Q: What surface of the target does this antibody Fv cover?

A: Mostly a face of beta strands, plus a helix and loop near the C-terminus, on small ribosomal subunit protein eS6 from Methanosphaerula palustris. All structures and binding effects here are computed predictions, not experimental measurements.

Q: Here are the sequences, numbered sequentially along each chain rather than by an antibody scheme.

Target: MVEFKIILSDTRTGHSYKMDVSGGAAGALIGKRVGTEIDAAPLGLNGYKILITGASDRNGTPSRRDLPGSGRRGLLLAGGVGFNPKEDGQRARKSIRGNEITADFVQINAKVATYGEKSLDELLAAPAAAAE

Starting binder: VH: QVQLVQSGAEVKKPGASVKVSCKASGYTSTNAYFEWVRQAPRQGLEWMGEIYLRTGITRLNQKFKDRVTMTRDTSTSTVYMELSSLRSEDTAVYYCARTNAVGQADYWGQGTLVTVSS VL: DIVMTQTPLSLSVTPGQPASISCRSSQSLDEDFVGPLLYWYLHKPGQPPQLLIYEVSKRASGVPDRFSGSGSGTDFTLKISRVEAEDVGVYYCMQEFLIYSTFGGGTKVEIK

Folding the sequences together gives this model.
Amino acid sequence: MVEFKIILSDTRTGHSYKMDVSGGAAGALIGKRVGTEIDAAPLGLNGYKILITGASDRNGTPSRRDLPGSGRRGLLLAGGVGFNPKEDGQRARKSIRGNEITADFVQINAKVATYGEKSLDELLAAPAAAAE
Amino acid sequence: QVQLVQSGAEVKKPGASVKVSCKASGYTSTNAYFEWVRQAPRQGLEWMGEIYLRTGITRLNQKFKDRVTMTRDTSTSTVYMELSSLRSEDTAVYYCARTNAVGQADYWGQGTLVTVSS
Amino acid sequence: DIVMTQTPLSLSVTPGQPASISCRSSQSLDEDFVGPLLYWYLHKPGQPPQLLIYEVSKRASGVPDRFSGSGSGTDFTLKISRVEAEDVGVYYCMQEFLIYSTFGGGTKVEIK
């Protein structure tokens, strides 16, 4: 079963919200790309659009917005253009995922791009009163 | 006013299992994470895992993943933690906790002492 | 696994004086466009733990403003501007990174 933890940032209030999705809601995220806006209605956030800002797989390997595809790659990172303040021997191999979300991701970071009618507190945060 | 009430203290032999319950009252939302945290004598707090009430999705500390099972019953707002293959090192107070989705407040159970002795 | 190292292990503080507790993670807790999910708890004997700070610097409901948190990357700090008798206990940082949570080893705060 495909499952994700979503950390959704509301930049207007400065709060972050946690939610898990599975099944059809999680399926709606498969194939979406980091750096794009998506319709959040399948996530229970009717009227919202969210910008996917990051994602990570079960090994902690982050997705990179500018790397197409879904595969994991080892990249050597050496420093800036023109002059490197570190010696050449200080390159590090980093494991990086492409920008496309697949079933082996575990966490998706996003921020609100378009707000729906109900607040995120109503949809996600406020505890319901006890049943009477 | 949310209250979490845990099951009572348990005494177990090495190799047995224990199942601790945590019932939430004054709270019916299923958008809730329940955490399990333990503290052994003279030790710090140790995160064991979490369960998301709506879906039953669990995330477990790798130290325990082969020995711990977390479940929930949404109709009674109750979560359970079962720890198997008990060792003397598992003697601890086991807490359940619930945080709201933004982390602004938390609610903790009273703790359940589990003693593992031969 | 991310290791959270707290310093000092204990503090003895004169009432009304400030206290500062450090928490360092074994790897950066920064994420793309999401602030670190870093928490501070107070655990008094005979009571469950109590949340003080969430998301590095945000005070939980009912927590006095003498408590403040700060930090980024691997280094985080809890400050108590004026320690009171009710602040005695063991303070823990906790992180939530990539679906896992880890507590620091704790800092005991006492009144001298």
């Amino acid at each position: 079963m495909v499952e994700f933890k979503i950390i959704l940032s509301d930049t207007r209030t400065g709060h972050s919200y946690k939610m898990d999705v599975s099944g059809g809601a999680a399926g709606a995220l498969i194939g979406k790309r980091v750096g794009t806006e998506i319709d959040a209605a399948p996530l229970g956030l009717n009227g919202y659009k969210i910008l996917i800002t990051g994602a990570s797989d079960r090994n902690g390997t982050p997705s990179r917005r500018d790397l197409p595809g879904s595969g994991r790659r080892g990249l050597l990172l050496a420093g800036g253009v023109g002059f490197n303040p570190k010696e050449d021997g200080q390159r590090a191999r980093k494991s990086i995922r492409g920008n496309e979300i697949t079933a082996d991701f575990v966490q998706i970071n996003a921020k609100v791009a378009t707000y729906g009618e109900k607040s995120l507190d109503e949809l996600l945060a406020a505890p319901a009163a006890a049943a009477e | 006013q949310v209250q979490l009430v845990q099951s009572g203290a348990e005494v177990k032999k090495p190799g047995a299992s224990v199942k601790v319950s945590c019932k939430a009252s004054g709270y019916t939302s299923t958008n809730a994470y329940f955490e399990w945290v333990r503290q052994a004598p003279r030790q710090g707090l140790e995160w064991m895992g979490e369960i998301y009430l709506r879906t039953g999705i669990t995330r477990l500390n790798q130290k325990f993943k082969d020995r711990v099972t977390m479940t929930r019953d949404t109709s009674t707002s109750t979560v359970y933690m079962e720890l198997s293959s008990l060792r003397s090192e598992d003697t601890a107070v086991y807490y359940c906790a619930r945080t709201n989705a933004v982390g602004q407040a938390d609610y903790w159970g009273q703790g359940t002492l589990v003693t593992v002795s031969s | 696994d991310i290791v959270m190292t707290q310093t000092p292990l204990s503090l003895s503080v004169t009432p009304g004086q400030p206290a500062s507790i450090s928490c360092r993670s074994s790897q950066s807790l920064d994420e793309d466009f999401v602030g670190p999910l870093l928490y501070w708890y107070l655990h008094k004997p005979g009571q469950p733990p109590q949340l003080l700070i969430y998301e590095v610097s945000k005070r939980a409901s009912g927590v006095p403003d003498r408590f403040s948190g700060s930090g980024s990357g691997t280094d985080f700090t809890l400050k108590i501007s004026r320690v009171e008798a009710e602040d005695v206990g063991v303070y823990y940082c906790m992180q939530e990174f990539l679906i896992y949570s880890t507590f620091g080893g704790g800092t005991k705060v006492e009144i001298k």

Does light p.Glu31Asp compromise binding relative to this first incumbent?

A: Yes, predicted binding suffers badly. Light Glu31, in CDR-L1, hydrogen-bonds to target Gln107 and Asn109, while the mutant has no reliable placement on the target. Aspartate keeps the charge but is one methylene shorter, so it may fail to reach those amides.

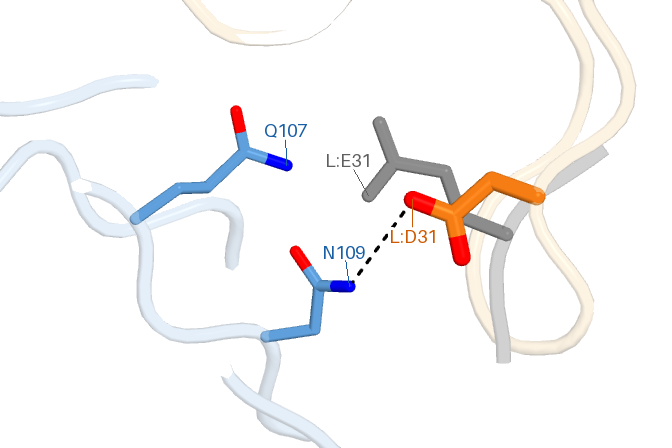
Light p.Glu31Asp beside target Gln107 and Asn109, with the old side chain gray, the new one orange and target residues blue. Here and below, any dashes link polar atoms that lie close in one sampled model; the text follows the consensus of the predictions, so the two can differ.

Q: If we make heavy p.Val102Tyr, do we lose affinity?

A: No, predicted affinity is about the same, and the incumbent stays. Heavy Val102, in CDR-H3, rests against target His15 and Tyr17. Tyrosine keeps both, reaches target Ala125 and hydrogen-bonds to Asp121, but the extra contacts bring no clear benefit.

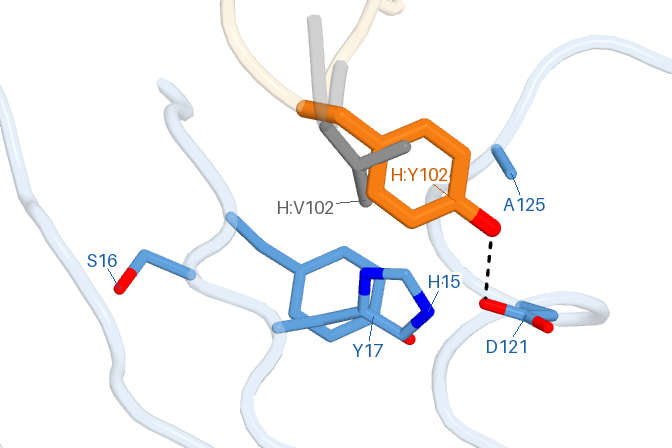
Heavy p.Val102Tyr with target His15, Tyr17, Asp121 and Ala125.

Q: Would heavy p.Tyr33Trp with light p.Leu98Asn bind any differently?

A: Yes, far more weakly in the prediction. Heavy Tyr33 lies against target Lys5, Lys18 and Asp20, hydrogen-bonding to Asp20's backbone and side chain, while light Leu98 contacts target Ser56 and Gly60. The mutant cannot be placed with confidence. Tryptophan adds bulk and removes the hydroxyl, and asparagine gives up nonpolar surface; either could be responsible.

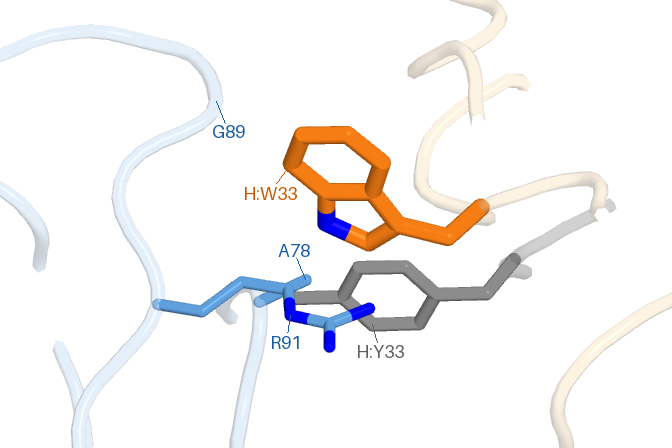
Heavy p.Tyr33Trp near target Ala78, Gly89 and Arg91, with the incumbent overlaid on the mutant's pose.

Q: Can I order heavy p.Ala101Val without worrying about losing binding?

A: No, binding is expected to drop. Heavy Ala101 makes a backbone-to-backbone hydrogen bond with target Lys18. Valine instead leans on target His15 and Tyr17, and the binder shifts. Its branched side chain may fit poorly where the backbones meet.

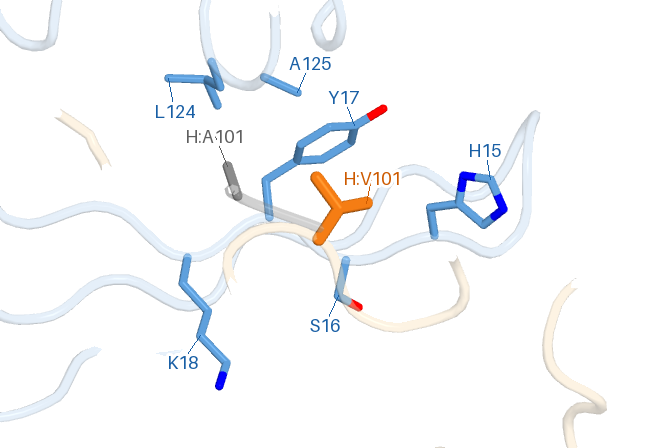
Heavy p.Ala101Val with target His15, Ser16, Tyr17 and Lys18.

Q: Does light p.Leu98Thr compromise binding?

A: Yes, modelled binding weakens. Leucine in this CDR-L3 position sits against target Ser56 and Gly60, whereas threonine only grazes Ser56 and Gln107. Light Glu31 also loses its hydrogen bond to target Gln107. The shorter side chain probably underfills the patch.

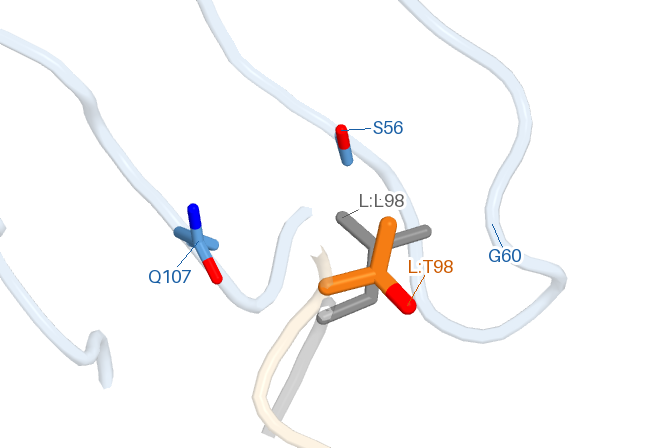
Light p.Leu98Thr with target Ser56, Gly60 and Gln107.

Q: If we combine heavy p.Asn31Arg and light p.Glu31Asp, do we lose affinity?

A: Yes, predicted affinity falls sharply. Heavy Asn31 hydrogen-bonds to the backbone of target Leu124, and light Glu31 to target Gln107 and Asn109; the mutant has no trustworthy bound arrangement. The light change is very damaging alone, so this says little about the arginine.

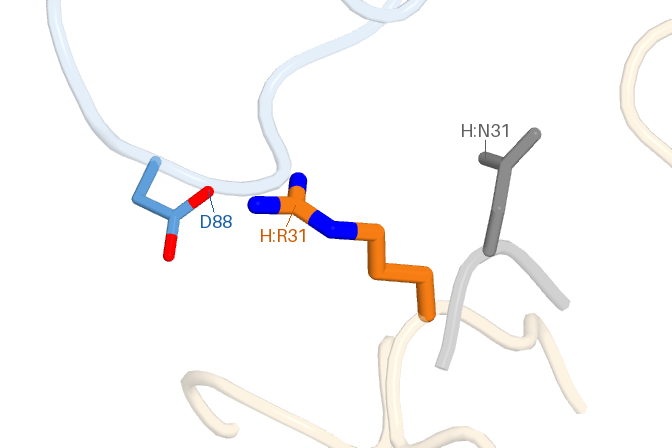
Heavy p.Asn31Arg near target Asp88, with the incumbent overlaid on the mutant's pose.

Q: Would heavy p.Tyr52Arg bind differently from the incumbent?

A: Probably more weakly, though the prediction is uncertain. Heavy Tyr52, in CDR-H2, contacts target Asp20, and arginine adds a salt bridge there. However, heavy Tyr33 loses its hydrogen bond to that side chain and its contact with target Lys5. Arginine may be competing for an acid that already has partners.

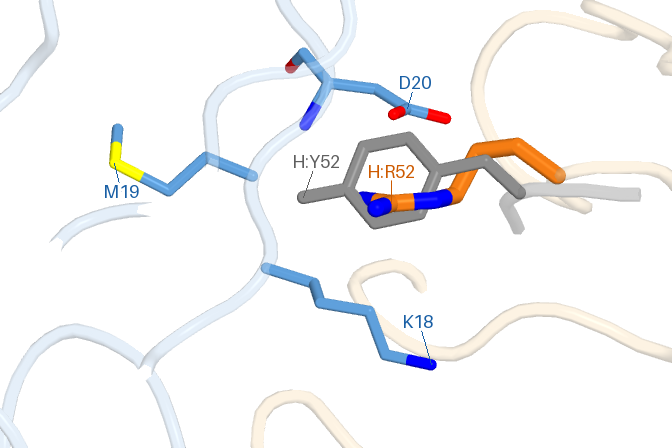
Heavy p.Tyr52Arg with target Lys18, Met19 and Asp20.

Q: Can I order light p.Gly35Asn without risking binding?

A: Yes, binding is predicted to improve, and this mutant becomes the incumbent. Neither residue makes a lasting target contact, so contacts do not explain the gain. Replacing a flexible glycine might steady CDR-L1.

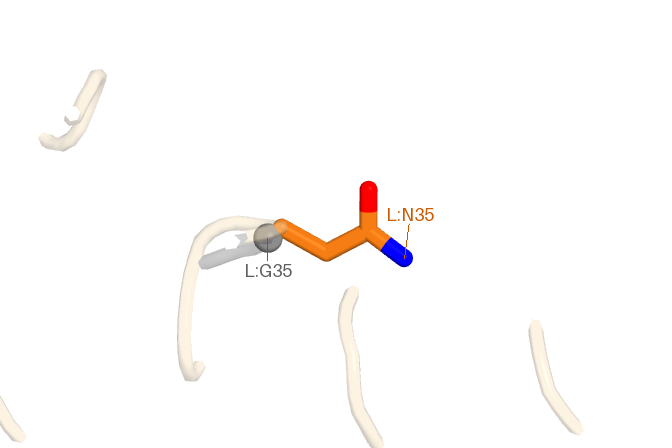
Light p.Gly35Asn, with no target residue close enough to draw.

Q: Does heavy p.Ala32Val with light p.Lys58Asn compromise binding relative to that incumbent?

A: Yes, computed binding is weaker. Heavy position 32 has no consistent target contact either way. Light Lys58, in CDR-L2, hydrogen-bonds to the backbone of target Gly14, while the shorter asparagine merely brushes target His15. That loss is a plausible cause, but the valine could also contribute.

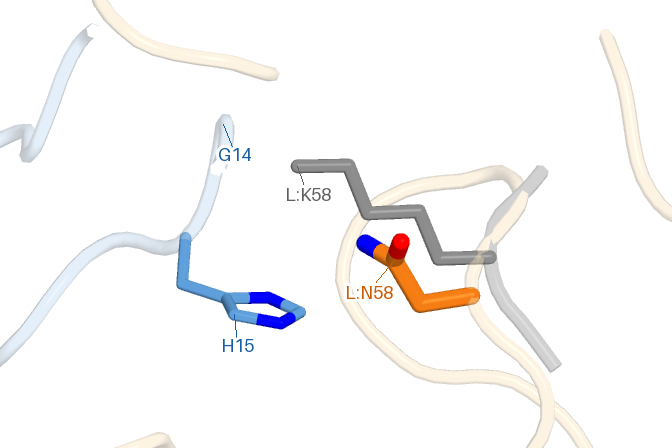
Light p.Lys58Asn with target Gly14 and His15.

Q: If we make light p.Val34Gly, do we lose affinity?

A: Yes, modelled affinity falls steeply. Light Val34 rests on target Asn109 in the incumbent, and no convincing pose emerges with glycine. Removing the side chain may cost both packing and loop rigidity in this background.

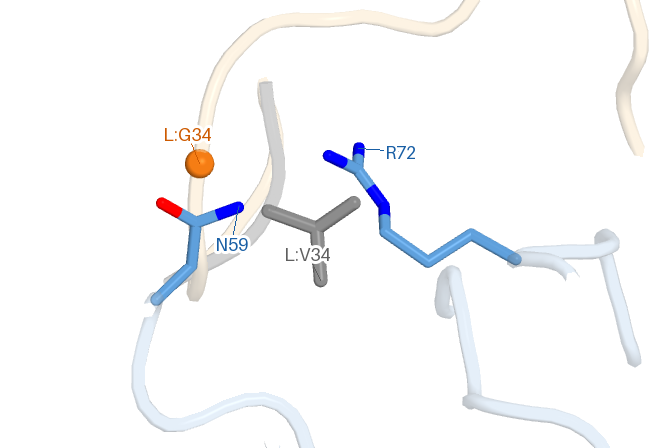
Light p.Val34Gly near target Asn59 and Arg72, with the incumbent overlaid on the mutant's pose.

Q: Would heavy p.Thr28Tyr with heavy p.Val102Met bind any differently?

A: No, predicted binding is essentially unchanged, so neither is kept. Heavy Thr28 skims target Pro127, while tyrosine makes a backbone-to-backbone hydrogen bond with target Ala128. Methionine replaces valine's faint contacts at target Ser16 and Tyr17 with packing against His15 and Tyr17. Losses elsewhere, including heavy Tyr33 against target Met19, may offset this.

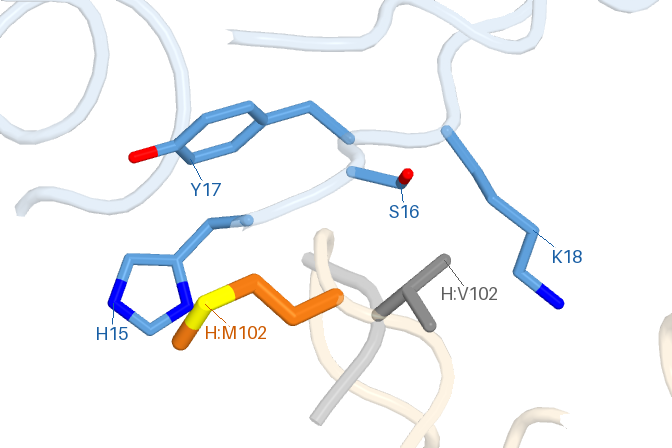
Heavy p.Val102Met with target His15, Ser16, Tyr17 and Lys18.

Q: Can I order heavy p.Ala101Pro with heavy p.Val102Arg without worrying about binding?

A: Yes, a slight improvement is expected, and both join the incumbent. The old residues only graze the target strand around Ser16 and Tyr17. Proline makes a backbone hydrogen bond with target Lys18 and nestles against Leu124 and Ala125. Arginine lies along target His15 and Tyr17, hydrogen-bonds to His15 and forms a salt bridge with Asp121. A stiffer loop and a complementary charge could each help, but their effects are not separated.

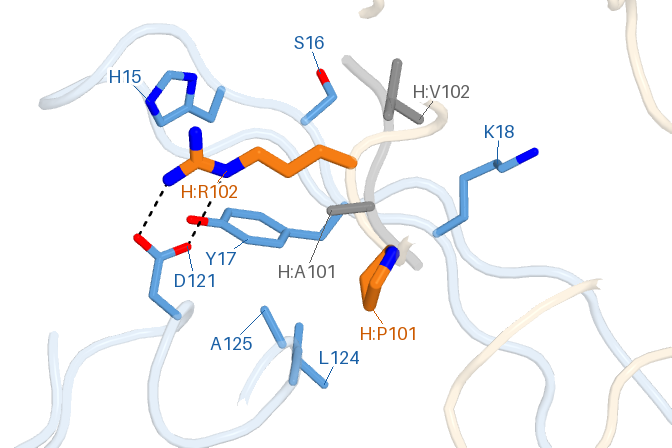
Heavy p.Ala101Pro and p.Val102Arg with target His15, Tyr17, Lys18, Asp121, Leu124 and Ala125.

Q: Does heavy p.Asn31Arg with light p.Phe33Tyr compromise binding?

A: No, it roughly matches the incumbent in the prediction, and neither is carried forward. Arginine hydrogen-bonds to the target backbone at Leu123 instead of Leu124. Tyrosine retains phenylalanine's contacts with target Ser9 and Thr53 and adds Lys111, while light Glu31 loses its bond to target Gln107. This looks like an even trade.

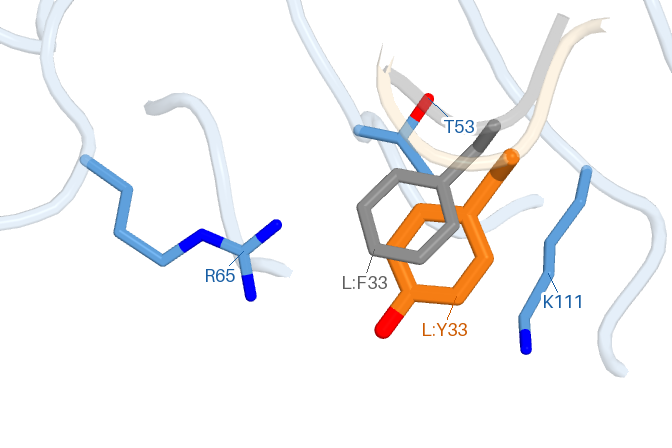
Light p.Phe33Tyr with target Thr53, Arg65 and Lys111.

Q: If we make light p.Val34Gly on the present incumbent, do we lose affinity?

A: No, computed affinity is roughly kept, though valine stays. Valine contacts target Ile7 and Asn109; glycine makes no persistent contact. Heavy Thr28 gains hydrogen bonds to the target's tail, while heavy Glu50 loses its salt bridge to target Lys5. The background now includes heavy Pro101 and Arg102, which may together cushion a previously damaging change.

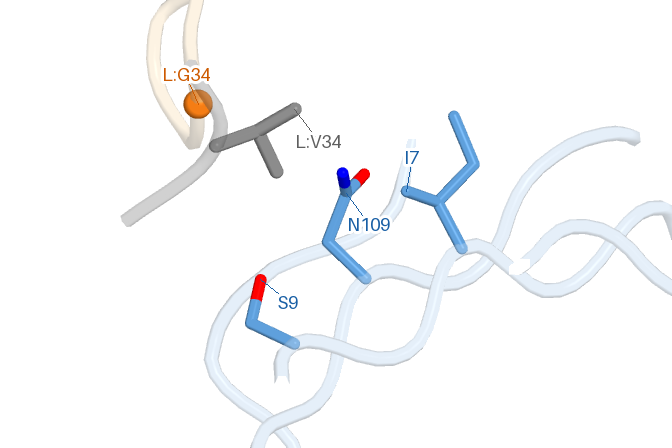
Light p.Val34Gly with target Ile7, Ser9 and Asn109.

Q: Would heavy p.Ser29Leu bind any differently?

A: Yes, more strongly by prediction, making it the incumbent. Serine in this CDR-H1 position hardly reaches target Leu124, Ala126 and Pro127. Leucine settles against target Ala125, which heavy Pro101 no longer contacts. A larger hydrophobic side chain plausibly suits this nonpolar stretch.

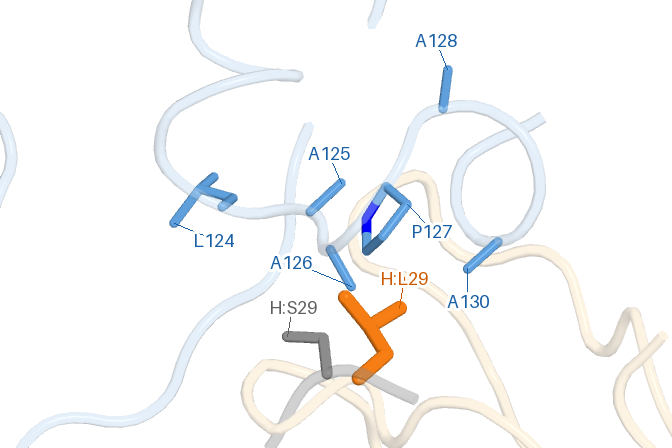
Heavy p.Ser29Leu with target Leu124, Ala125, Ala126 and Pro127.

Q: Can I order heavy p.Thr55Glu without fear of losing binding?

A: No, a large drop is predicted. Heavy Thr55, in CDR-H2, lightly touches target Asp20 and Ser22. Glutamate hydrogen-bonds to Ser22, but may be repelled by Asp20. Heavy Leu29 also loses target Ala125, and light Glu31 its bond to target Asn109.

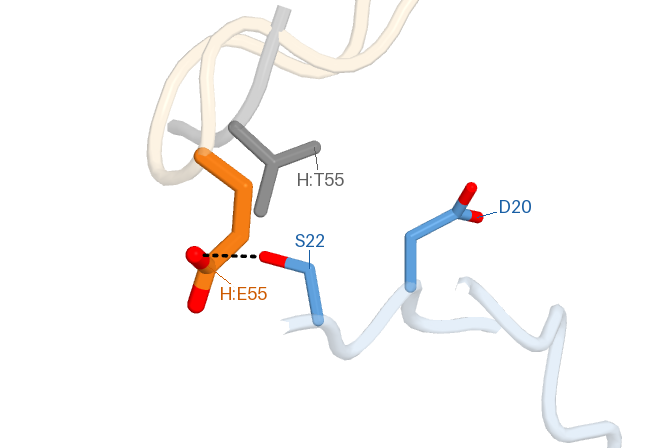
Heavy p.Thr55Glu with target Asp20 and Ser22.

Q: Does light p.Leu98His compromise binding?

A: Yes, modelled binding declines. Leucine rests against target Gly60, whereas histidine hydrogen-bonds to Ser56 and contacts Pro62. Heavy Tyr33 and Tyr52 both lose target Met19, suggesting that the polar ring fits at the expense of packing elsewhere.

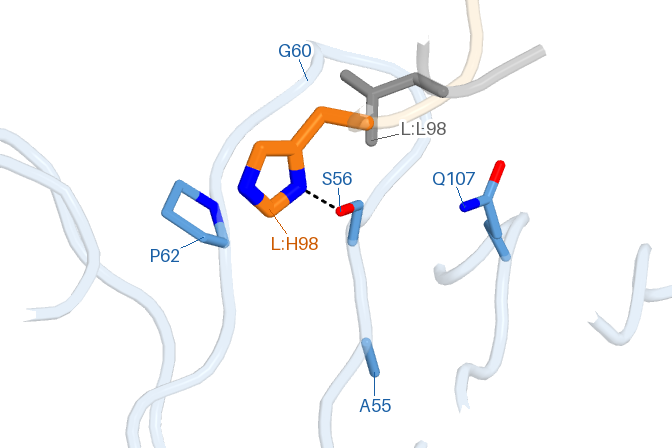
Light p.Leu98His with target Ser56, Gly60 and Pro62.

Q: Which design is best overall?

A: The one carrying light p.Gly35Asn and heavy p.Ser29Leu, p.Ala101Pro and p.Val102Arg. Its predicted binding is far better than the starting binder's, with moderate confidence in the interface.

Its sequence: VH: QVQLVQSGAEVKKPGASVKVSCKASGYTLTNAYFEWVRQAPRQGLEWMGEIYLRTGITRLNQKFKDRVTMTRDTSTSTVYMELSSLRSEDTAVYYCARTNPRGQADYWGQGTLVTVSS VL: DIVMTQTPLSLSVTPGQPASISCRSSQSLDEDFVNPLLYWYLHKPGQPPQLLIYEVSKRASGVPDRFSGSGSGTDFTLKISRVEAEDVGVYYCMQEFLIYSTFGGGTKVEIK

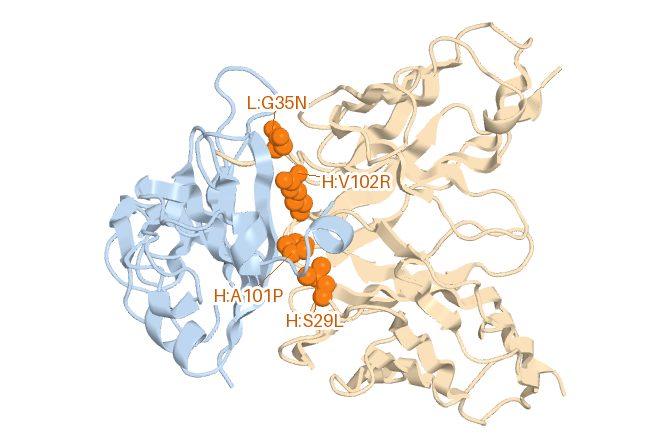
The final complex, with the target pale blue, the binder pale orange and side chains that differ from the start as orange spheres.

Q: What does this target want from a binder?

A: The predictions favor preserving the network around target Lys5, Lys18 and Asp20: tyrosines at heavy 33 and 52, acids at heavy 50 and light 96 for the lysines, and heavy Arg59 for the aspartate. Those charged binder residues are supported by contacts alone. On the light chain, the preference is for glutamate's reach at 31, leucine over threonine or histidine at 98, and asparagine over glycine at 35, despite its lack of steady contact. Light Val34 and Lys58 are prudent to keep.

Toward the target's C-terminus, the predictions favor hydrophobic leucine at heavy 29 and, slightly, proline with arginine at heavy 101 and 102, spanning strand and helix. They disfavor valine at heavy 101, glutamate at heavy 55 beside target Asp20, and probably arginine at heavy 52. A new hydrogen bond or salt bridge is no guarantee of a predicted gain, especially when established contacts are lost with it.